Scientist: The target is an allantoicase from Pseudomonadota, and the binder is a nanobody. The site poses a mixed chemical problem. An oily strand has backbone groups free to hydrogen-bond, the helix beside it mixes greasy and polar side chains, and charges of both signs are scattered around. A binder has to cover the grease without stranding the polar groups. Here are the two chains, each numbered sequentially from its first residue.

Target: MAQPGEIAKIEVDTAHFKGNYPDRCSIQAAYVTGGTEQSLITQSMFWPVLLPEQKLAMDKQFHFEEPVQKLGAITHIRFNIIPDGGVSRLRLWGRLSDRKA
Starting binder: QVQLVESGGGSVQAGGSLRLSCAASGYISSFDVVGWFRQAPGKEREGVAALDVKTGSTYYADSVKGRFTVSLDNAKNTVYLQMNSLKPEDTALYYCAAENYYRRSSGLILFLQYWGQGTQVTVSA

Predicted structure:
């Protein structure tokens, strides 16, 4: 269940991935209220960038704040692993949108 | 290791057409989404067209709708981008992408994103 929220800080953790960590990552995000899950997945290619492409390294925690784009309230993210590999954890920090509507 | 090789780029005058091809080293049917991105000088890479491999559904950036068509030929293991009514603004390095996804939780989708090297398209006025 996705709740609307704003994202200000991102942690990407490659702990325990020493030989098969991703070379790079990026994140796109959107506020989505409709459509099928299948159509949403394919259309996510066009979502605005939340985190521009970042170089990763093995067995390390990365904390991003400055590069995080200000997209306002979002409900969905796509985490791009480039070209492949694993991450042990993705954490997103922010606050729920305090919208007067 | 998956390899994607783009071809079909070149120079053309405004109003012209080009057809880009993307050959994959593995079966294209093993991917969930295939599509095209582009990057103009000094700009961020942007999505252009996407195709859901299972359903055949296609989606386009607003800037190219009605002019570009993405398609897949499974027998030839090749993704195409037919580009019609080309404009100087379409000048960019065009990349083929192939993606597999899996949902990690509600609202979070992970994509494994494989890229080609790109093919240049130049549209002169």
């Amino acid at each position: 269940m996705a709740q609307p929220g704003e994202i200000a800080k991102i942690e990407v953790d490659t702990a325990h991935f020493k030989g098969n960590y991703p070379d790079r990552c990026s994140i796109q995000a959107a506020y989505v209220t409709g459509g099928t899950e299948q159509s949403l997945i394919t259309q996510s290619m066009f979502w605005p960038v939340l985190l521009p492409e970042q170089k990763l390294a093995m067995d390390k925690q990365f904390h991003f704040e400055e590069p995080v784009q200000k997209l306002g309230a979002i409900t969905h993210i796509r985490f791009n692993i480039i070209p492949d590999g694993g991450v042990s954890r993705l954490r997103l920090w922010g606050r729920l949108s305090d919208r007067k509507a | 290791q998956v390899q994607l090789v783009e071809s079909g780029g070149g120079s053309v005058q405004a109003g012209g057409s080009l057809r880009l091809s993307c050959a994959a080293s593995g079966y294209i049917s093993s991917f969930d989404v295939v599509g095209w991105f582009r990057q103009a000088p000094g700009k961020e890479r942007e999505g252009v067209a996407a195709l859901d491999v299972k359903t055949g559904s296609t989606y386009y950036a607003d800037s190219v709708k009605g002019r570009f068509t993405v398609s897949l030929d499974n027998a030839k293991n090749t993704v195409y981008l037919q580009m019609n009514s080309l404009k100087p603004e379409d000048t960019a390095l065009y990349y083929c992408a192939a993606e597999n996804y899996y949902r990690r939780s509600s609202g979070l989708i992970l994509f494994l994103q494989y890229w080609g090297q790109g093919t240049q398209v130049t549209v002169s006025a």

Colleague: One caution first: the structures and the verdicts alike are a prediction model's opinion of the interface, and none of it is a laboratory measurement. Each variant is compared with the incumbent, the best design so far, and replaces it only if it is predicted to be better.

Scientist: Start with CDR3, the binder's long third loop. What would you expect Phe111Glu and Tyr114Val, made together, to do to the strength of binding?

Colleague: Probably weaken it, and by a lot. In the incumbent, Phe111 packs on the target's Ile41 and Arg78 and pairs backbone to backbone with Phe79 and Ile81, while Tyr114 covers Pro83 and Asp84. The model can't place either replacement with confidence. Losing two aromatic side chains at once may be the trouble, but the pair can't be separated here.

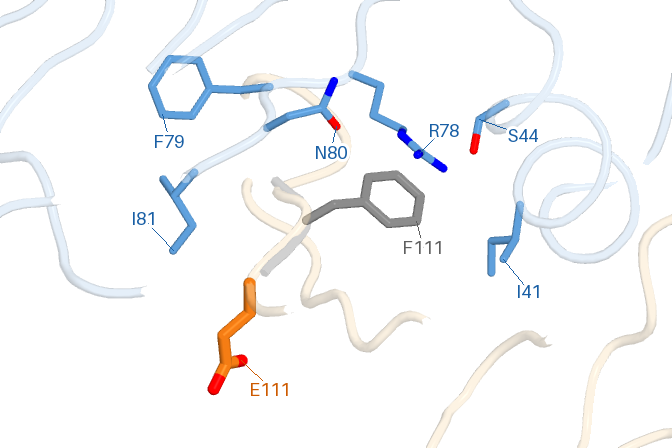
Close-up of Phe111Glu, with the old side chain in gray, the new one in orange and target residues Ile41, Arg78, Phe79 and Ile81 among those in blue. Each close-up shows one of several predicted models, with close polar atoms joined by dashes; only those that persist from model to model count as bonds in the text.

Scientist: Is the Leu110Trp variant, also in CDR3, an improvement over the incumbent?

Colleague: No, it's predicted to be on par. Leu110 touches only Phe79 of the target, whereas Trp110 spreads over Phe79, Ile81, Val87 and Leu90. Elsewhere, Arg103 gives up its salt bridge with Glu37, and Ser106 loses a hydrogen bond to the backbone of Met1. Perhaps the added greasy contact and the lost polar ones cancel out.

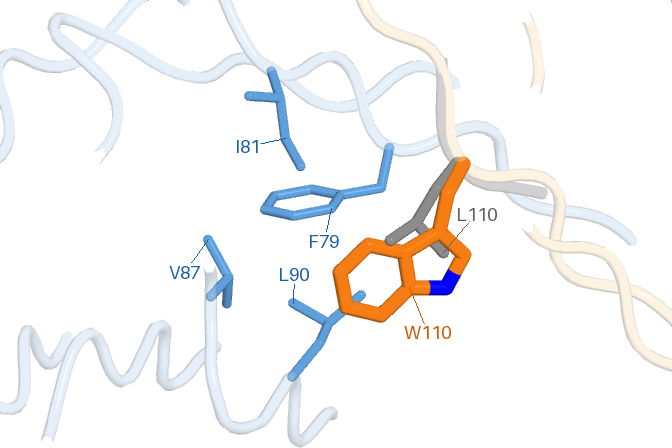
Close-up of Leu110Trp beside target residues Phe79, Ile81, Val87 and Leu90.

Scientist: Now CDR2. Does the pair Leu51Gln and Tyr59Asn tend to improve or spoil binding?

Colleague: It seems to do neither, by the model's reckoning. Residue 51 sits at the margin, only grazing the target's Thr42 as Leu or as Gln. Tyr59 lies across Ser39, Thr42, Gln43 and Phe46 on the helix, and Asn59 keeps all of those but Ser39. The smaller polar side chain probably suits this partly polar helix well enough.

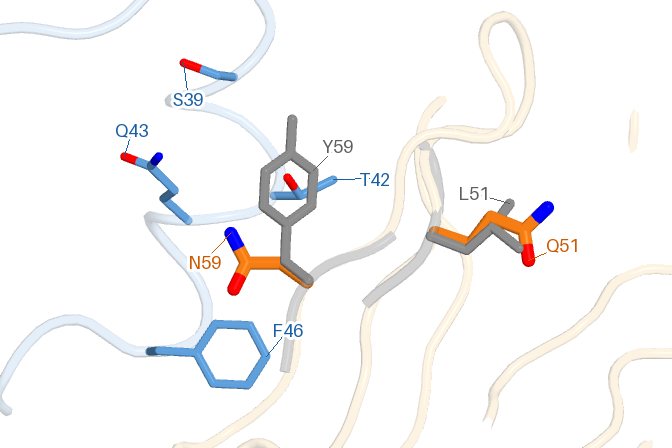
Close-up of Tyr59Asn and Leu51Gln, with target residues Ser39, Thr42, Gln43 and Phe46.

Scientist: After Tyr59Gln in CDR2 together with Glu99Tyr in CDR3, how well does this binder bind?

Colleague: Probably less well than before. Gln59 still packs on Thr42, Gln43 and Phe46 and adds a hydrogen bond to Thr42. Glu99 had a salt bridge with the target's Arg78. Tyr99 replaces it with a hydrogen bond to Arg78, another to the backbone of Ile41, and packing on Ile41, Met45 and Arg78. That looks like a fair trade on paper, so the lost charge pairing may matter, though neither edit is tested alone.

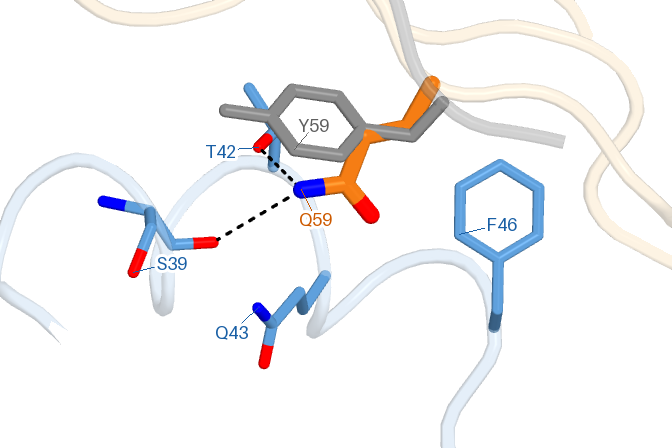
Close-up of Tyr59Gln, with target residues Ser39, Thr42, Gln43 and Phe46.

Scientist: Back in CDR3, what would you expect Leu108Tyr with Phe111Glu to do to the strength of binding?

Colleague: Probably weaken it greatly. Leu108 rests on the target's Ile77 and Leu90, and Phe111 has the contacts described earlier. Again the model settles on no reliable placement for either new residue. Phe111Glu has now appeared in two failing pairs, which casts suspicion on a charged residue there without proving the case.

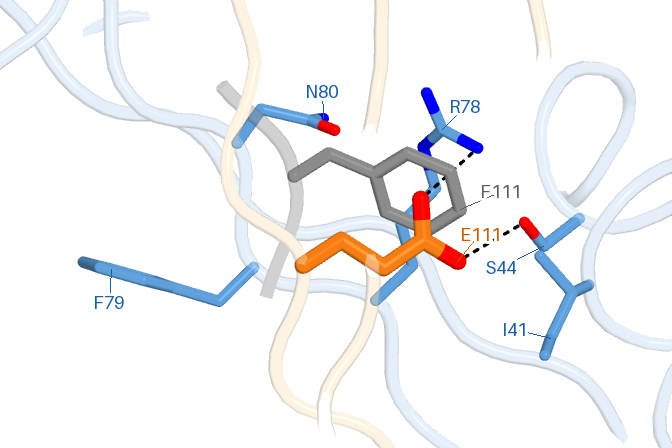
Close-up of Phe111Glu in the variant that also carries Leu108Tyr, with target residues Ile41, Ser44, Arg78, Phe79 and Asn80.

Scientist: Is the Arg104Asn plus Leu112Phe variant an improvement over the incumbent?

Colleague: No, it's a predicted step backward. Residue 104 has no lasting contact with the target before or after. Phe112 packs on Ile81 and Asp84, just as Leu112 did. Around them, Ala50 lets go of Met45 and Ala61 of Phe46, while Val33 and Glu99 pick up Met45. These contacts don't really explain the drop.

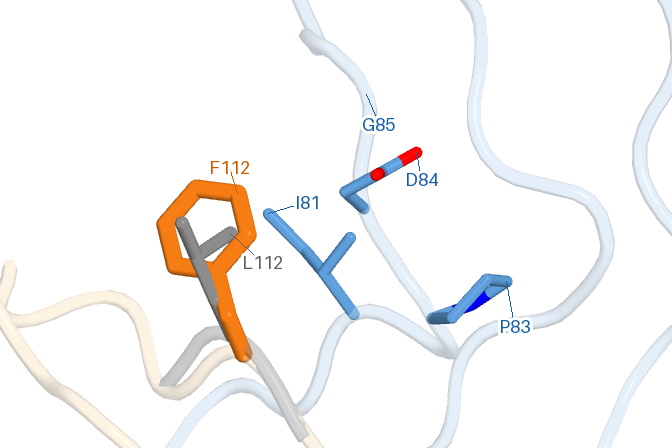
Close-up of Leu112Phe, with target residues Ile81, Pro83, Asp84 and Gly85.

Scientist: Does Gly107Leu, in CDR3, tend to improve or spoil binding?

Colleague: It tends to improve it, the model predicts. Gly107 offers only its backbone, which pairs with that of the target's Ile77. Leu107 keeps that pairing and adds packing on Thr75 and His76, at the cost of Ser106's hydrogen bond to the backbone of Met1. The likely gain is a greasy side chain where there was none. Leu107 is carried forward in the new incumbent.

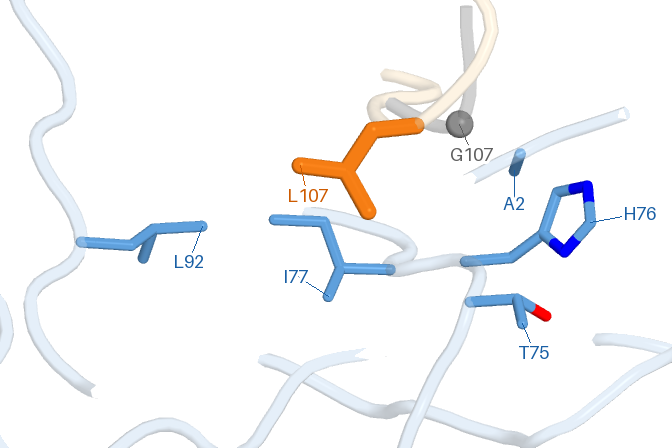
Close-up of Gly107Leu, with target residues Ala2, Thr75, His76, Ile77 and Leu92.

Scientist: With Leu107 in place, how well does the binder bind after Leu112Lys?

Colleague: Probably less well than before. Lys112 still packs on Ile81 and gains a salt bridge with the target's Asp84. Yet the whole pose shifts: Leu107 loses its backbone pairing with Ile77, and Leu108 loses its packing there. The new charge pair apparently doesn't make up for that disturbance.

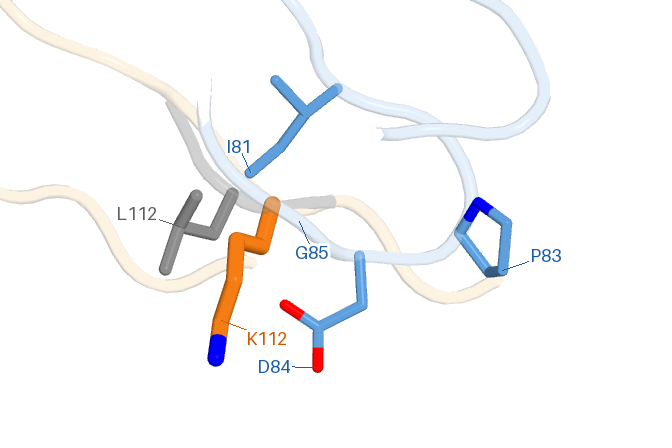
Close-up of Leu112Lys, with target residues Ile81, Pro83, Asp84 and Gly85.

Scientist: What would you expect Ile109Phe to do to the strength of binding, if anything?

Colleague: Probably nothing. Ile109 packs on the target's Ile41 and pairs through its backbone with Ile77 and Phe79, and Phe109 does exactly the same. The one listed loss is Tyr59's contact with Ser39. One greasy side chain stands in for another, so a neutral forecast is unsurprising.

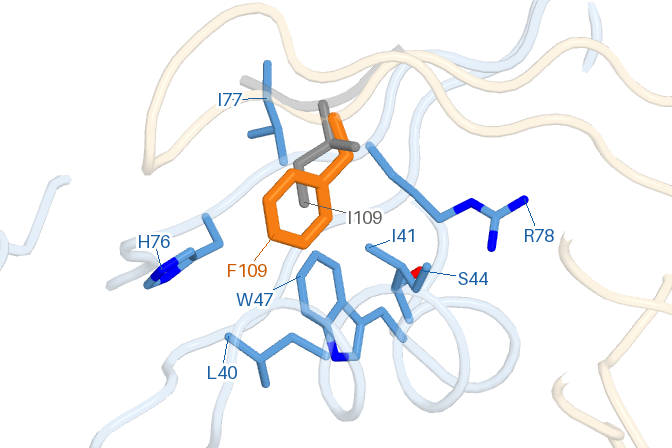
Close-up of Ile109Phe, with target residues Leu40, Ile41, Ser44, Trp47, His76, Ile77 and Arg78.

Scientist: Is the Tyr114Lys variant an improvement over the incumbent?

Colleague: No, it's a large step backward in the predictions. Tyr114 packs on Pro83 and Asp84 and hydrogen-bonds to Asp84. Lys114 keeps no steady contact with the target, even with an acid nearby. The pose shifts, and Leu107 and Leu108 both lose their hold on Ile77. Lysine has no aromatic ring to lay against Pro83, which may be part of the reason.

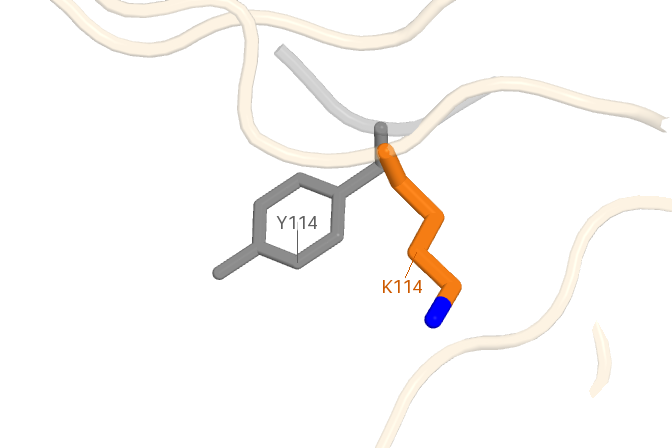
Close-up of Tyr114Lys, with the old binder laid onto the new pose and no target residue close enough to be drawn.

Scientist: Does Val33Met in CDR1, paired with Ile109Gln in CDR3, tend to improve or spoil binding?

Colleague: It tends to spoil it, as modelled. Met33 reaches further than Val33, touching Ile41 and Met45 as well as Thr42. Gln109, however, drops the packing on Ile41 and the backbone pairing with Ile77, keeping only the pairing with Phe79. A polar side chain is probably a poor match for Ile41, but the two edits aren't separated.

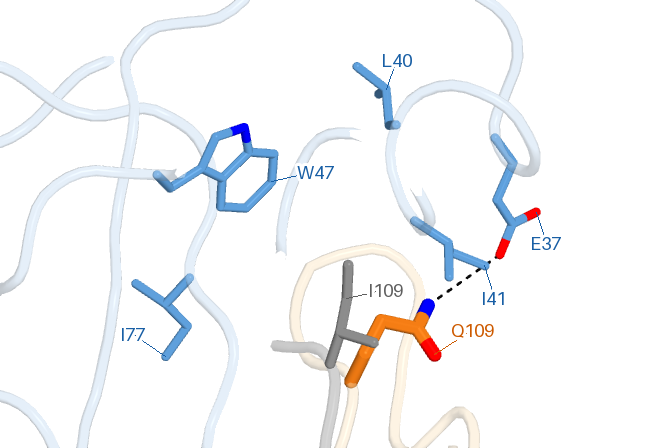
Close-up of Ile109Gln, with target residues Glu37, Leu40, Ile41, Trp47 and Ile77.

Scientist: After Ile109Phe and Leu110Trp together, how well does this binder bind?

Colleague: Probably better than before. Phe109 packs on Glu37 as well as Ile41 and keeps its backbone pairing with Ile77 and Phe79. Trp110 extends Leu110's contact with Phe79 to Ile81 and Val87. Each edit looked neutral alone, although Leu110Trp was tried before Leu107 was present. Broader aromatic cover may help, but the credit belongs to the pair. Both join Leu107 in the new incumbent.

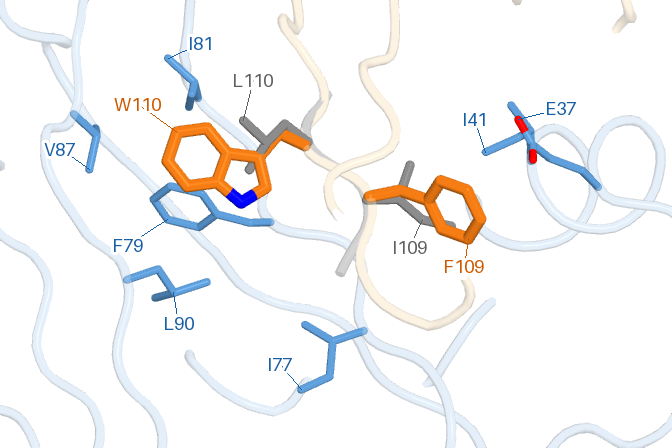
Close-up of Ile109Phe and Leu110Trp, with target residues Glu37, Ile41, Ile77, Phe79, Ile81, Val87 and Leu90.

Scientist: On that background, what would you expect Gln113Glu to do to the strength of binding?

Colleague: Probably weaken it. Gln113 packs on Asn80 and Ile82 and pairs backbone to backbone with Ile81 and Pro83. Glu113 gains a salt bridge with the target's Arg78 but loses Ile82 and the pairing with Pro83. The extra charge seems not to repay those losses.

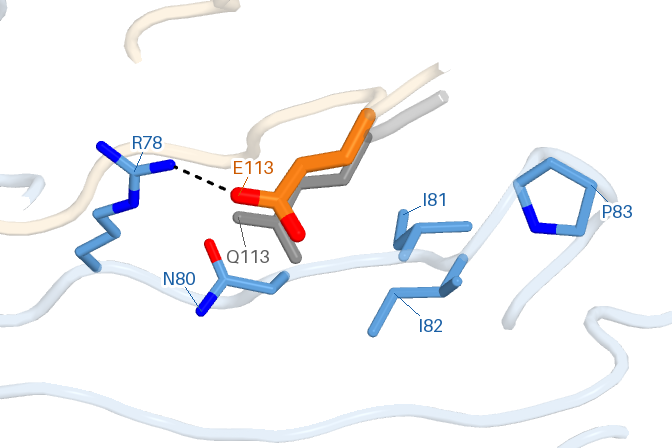
Close-up of Gln113Glu, with target residues Arg78, Asn80, Ile81, Ile82 and Pro83.

Scientist: Is the Phe111Leu variant an improvement over the incumbent?

Colleague: No, it's a step backward, by prediction. Leu111 keeps Arg78 and both backbone pairings but no longer reaches Ile41. Nearby, Tyr101 loses its hydrogen bond to Glu37, Arg103 its salt bridge with Glu37, and Tyr114 its hydrogen bond to Asp84. Leucine is smaller and has no ring, so it probably fills this spot less well.

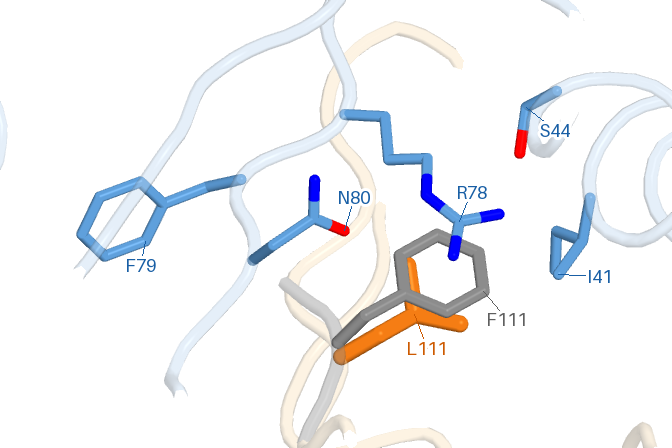
Close-up of Phe111Leu, with target residues Ile41, Ser44, Arg78, Phe79 and Asn80.

Scientist: Does Asp52Ile, in CDR2, tend to improve or spoil binding?

Colleague: It tends to spoil it, the model suggests. Asp52 hydrogen-bonds to the target's Gln38 and packs on it. Ile52 keeps the packing and adds Thr42, but it can't make the hydrogen bond. That leaves a polar helix residue facing a greasy side chain, a plausible reason for the decline.

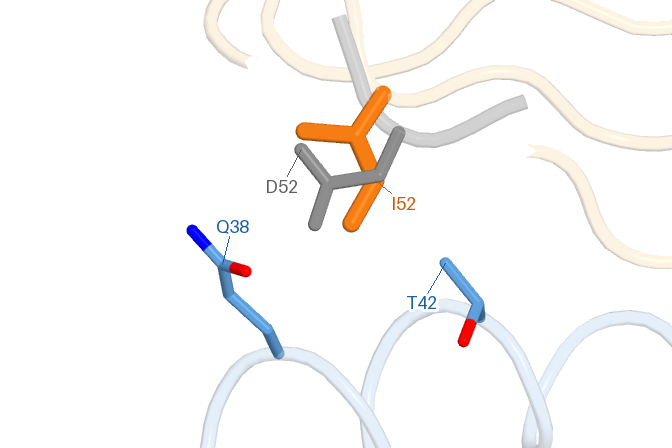
Close-up of Asp52Ile, with target residues Gln38 and Thr42.

Scientist: After Gly35Met in CDR1 and Phe111Trp in CDR3, how well does this binder bind?

Colleague: Probably far less well than before. Met35 packs on Met45, which Gly35 only grazed, and Trp111 retains every contact Phe111 had. The losses lie elsewhere: Val33 leaves Thr42, Tyr101 loses its hydrogen bond to Glu37, and Gln113 its backbone pairing with Pro83. Both edits add bulk, which may crowd the fit, but the contacts don't show which one is to blame.

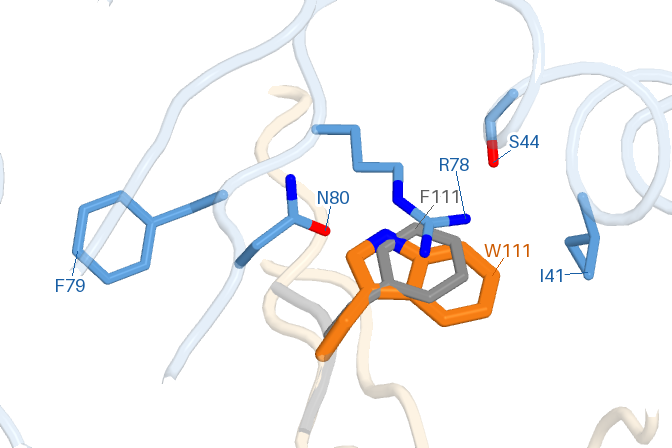
Close-up of Phe111Trp in the variant that also carries Gly35Met, with target residues Ile41, Ser44, Arg78, Phe79 and Asn80.

Scientist: And what would you expect Leu107Phe with Phe111Trp to do to the strength of binding?

Colleague: Probably weaken it severely. Phe107 gives up His76 and the backbone pairing with Ile77 and packs on Leu90 instead. Trp111 abandons Ile41, Arg78 and its backbone pairings, ending up against Asp84. The larger rings may not fit where Leu107 and Phe111 sat, though the edits can't be judged singly.

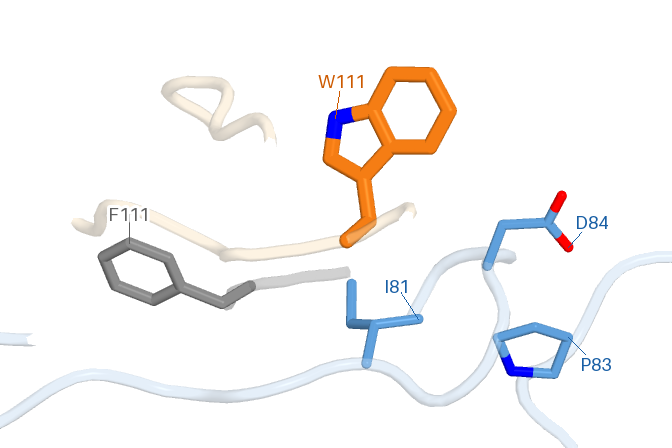
Close-up of Phe111Trp in the variant that also carries Leu107Phe, with the old binder laid onto the new pose and target residues Ile81, Pro83 and Asp84.

Scientist: So which design stands at the end?

Colleague: The incumbent with Gly107Leu, Ile109Phe and Leu110Trp. It is predicted to be far better than the starting binder, with moderate confidence in its interface.

Final binder: QVQLVESGGGSVQAGGSLRLSCAASGYISSFDVVGWFRQAPGKEREGVAALDVKTGSTYYADSVKGRFTVSLDNAKNTVYLQMNSLKPEDTALYYCAAENYYRRSSLLFWFLQYWGQGTQVTVSA

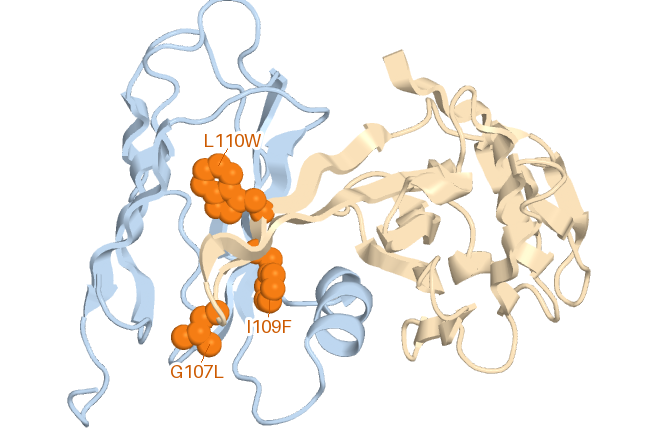
The whole final complex, with the target in pale blue, the binder in pale orange and the side chains that differ from the start as orange spheres.

Scientist: What does this target want from a binder, then?

Colleague: The predictions favor a CDR3 that runs along the target's strand from His76 to Asp84, pairing backbone to backbone and covering the grease. Position 107 does better with Leu than with Gly. Positions 109 and 110 favor Phe and Trp as a pair. Position 111 wants Phe: Leu alone is worse, and Glu and Trp appear only in variants that fare far worse, always with a second edit. Position 114 wants Tyr for Pro83 and Asp84, since Lys alone is very costly.

Scientist: And the polar positions?

Colleague: Keep Asp52 for Gln38 and Gln113 beside Asn80. Glu99, facing Arg78, is worth keeping too, though its only replacement came with a second edit. Position 59 looks more forgiving, as Asn was tolerated there alongside Leu51Gln. The main thing to avoid is buying a new salt bridge at the expense of the strand contacts: Lys112 and Glu113 each gain one, and both are predicted to bind less well. Be wary of extra bulk at 35, 111 and 112 as well, though there the evidence comes only from paired edits.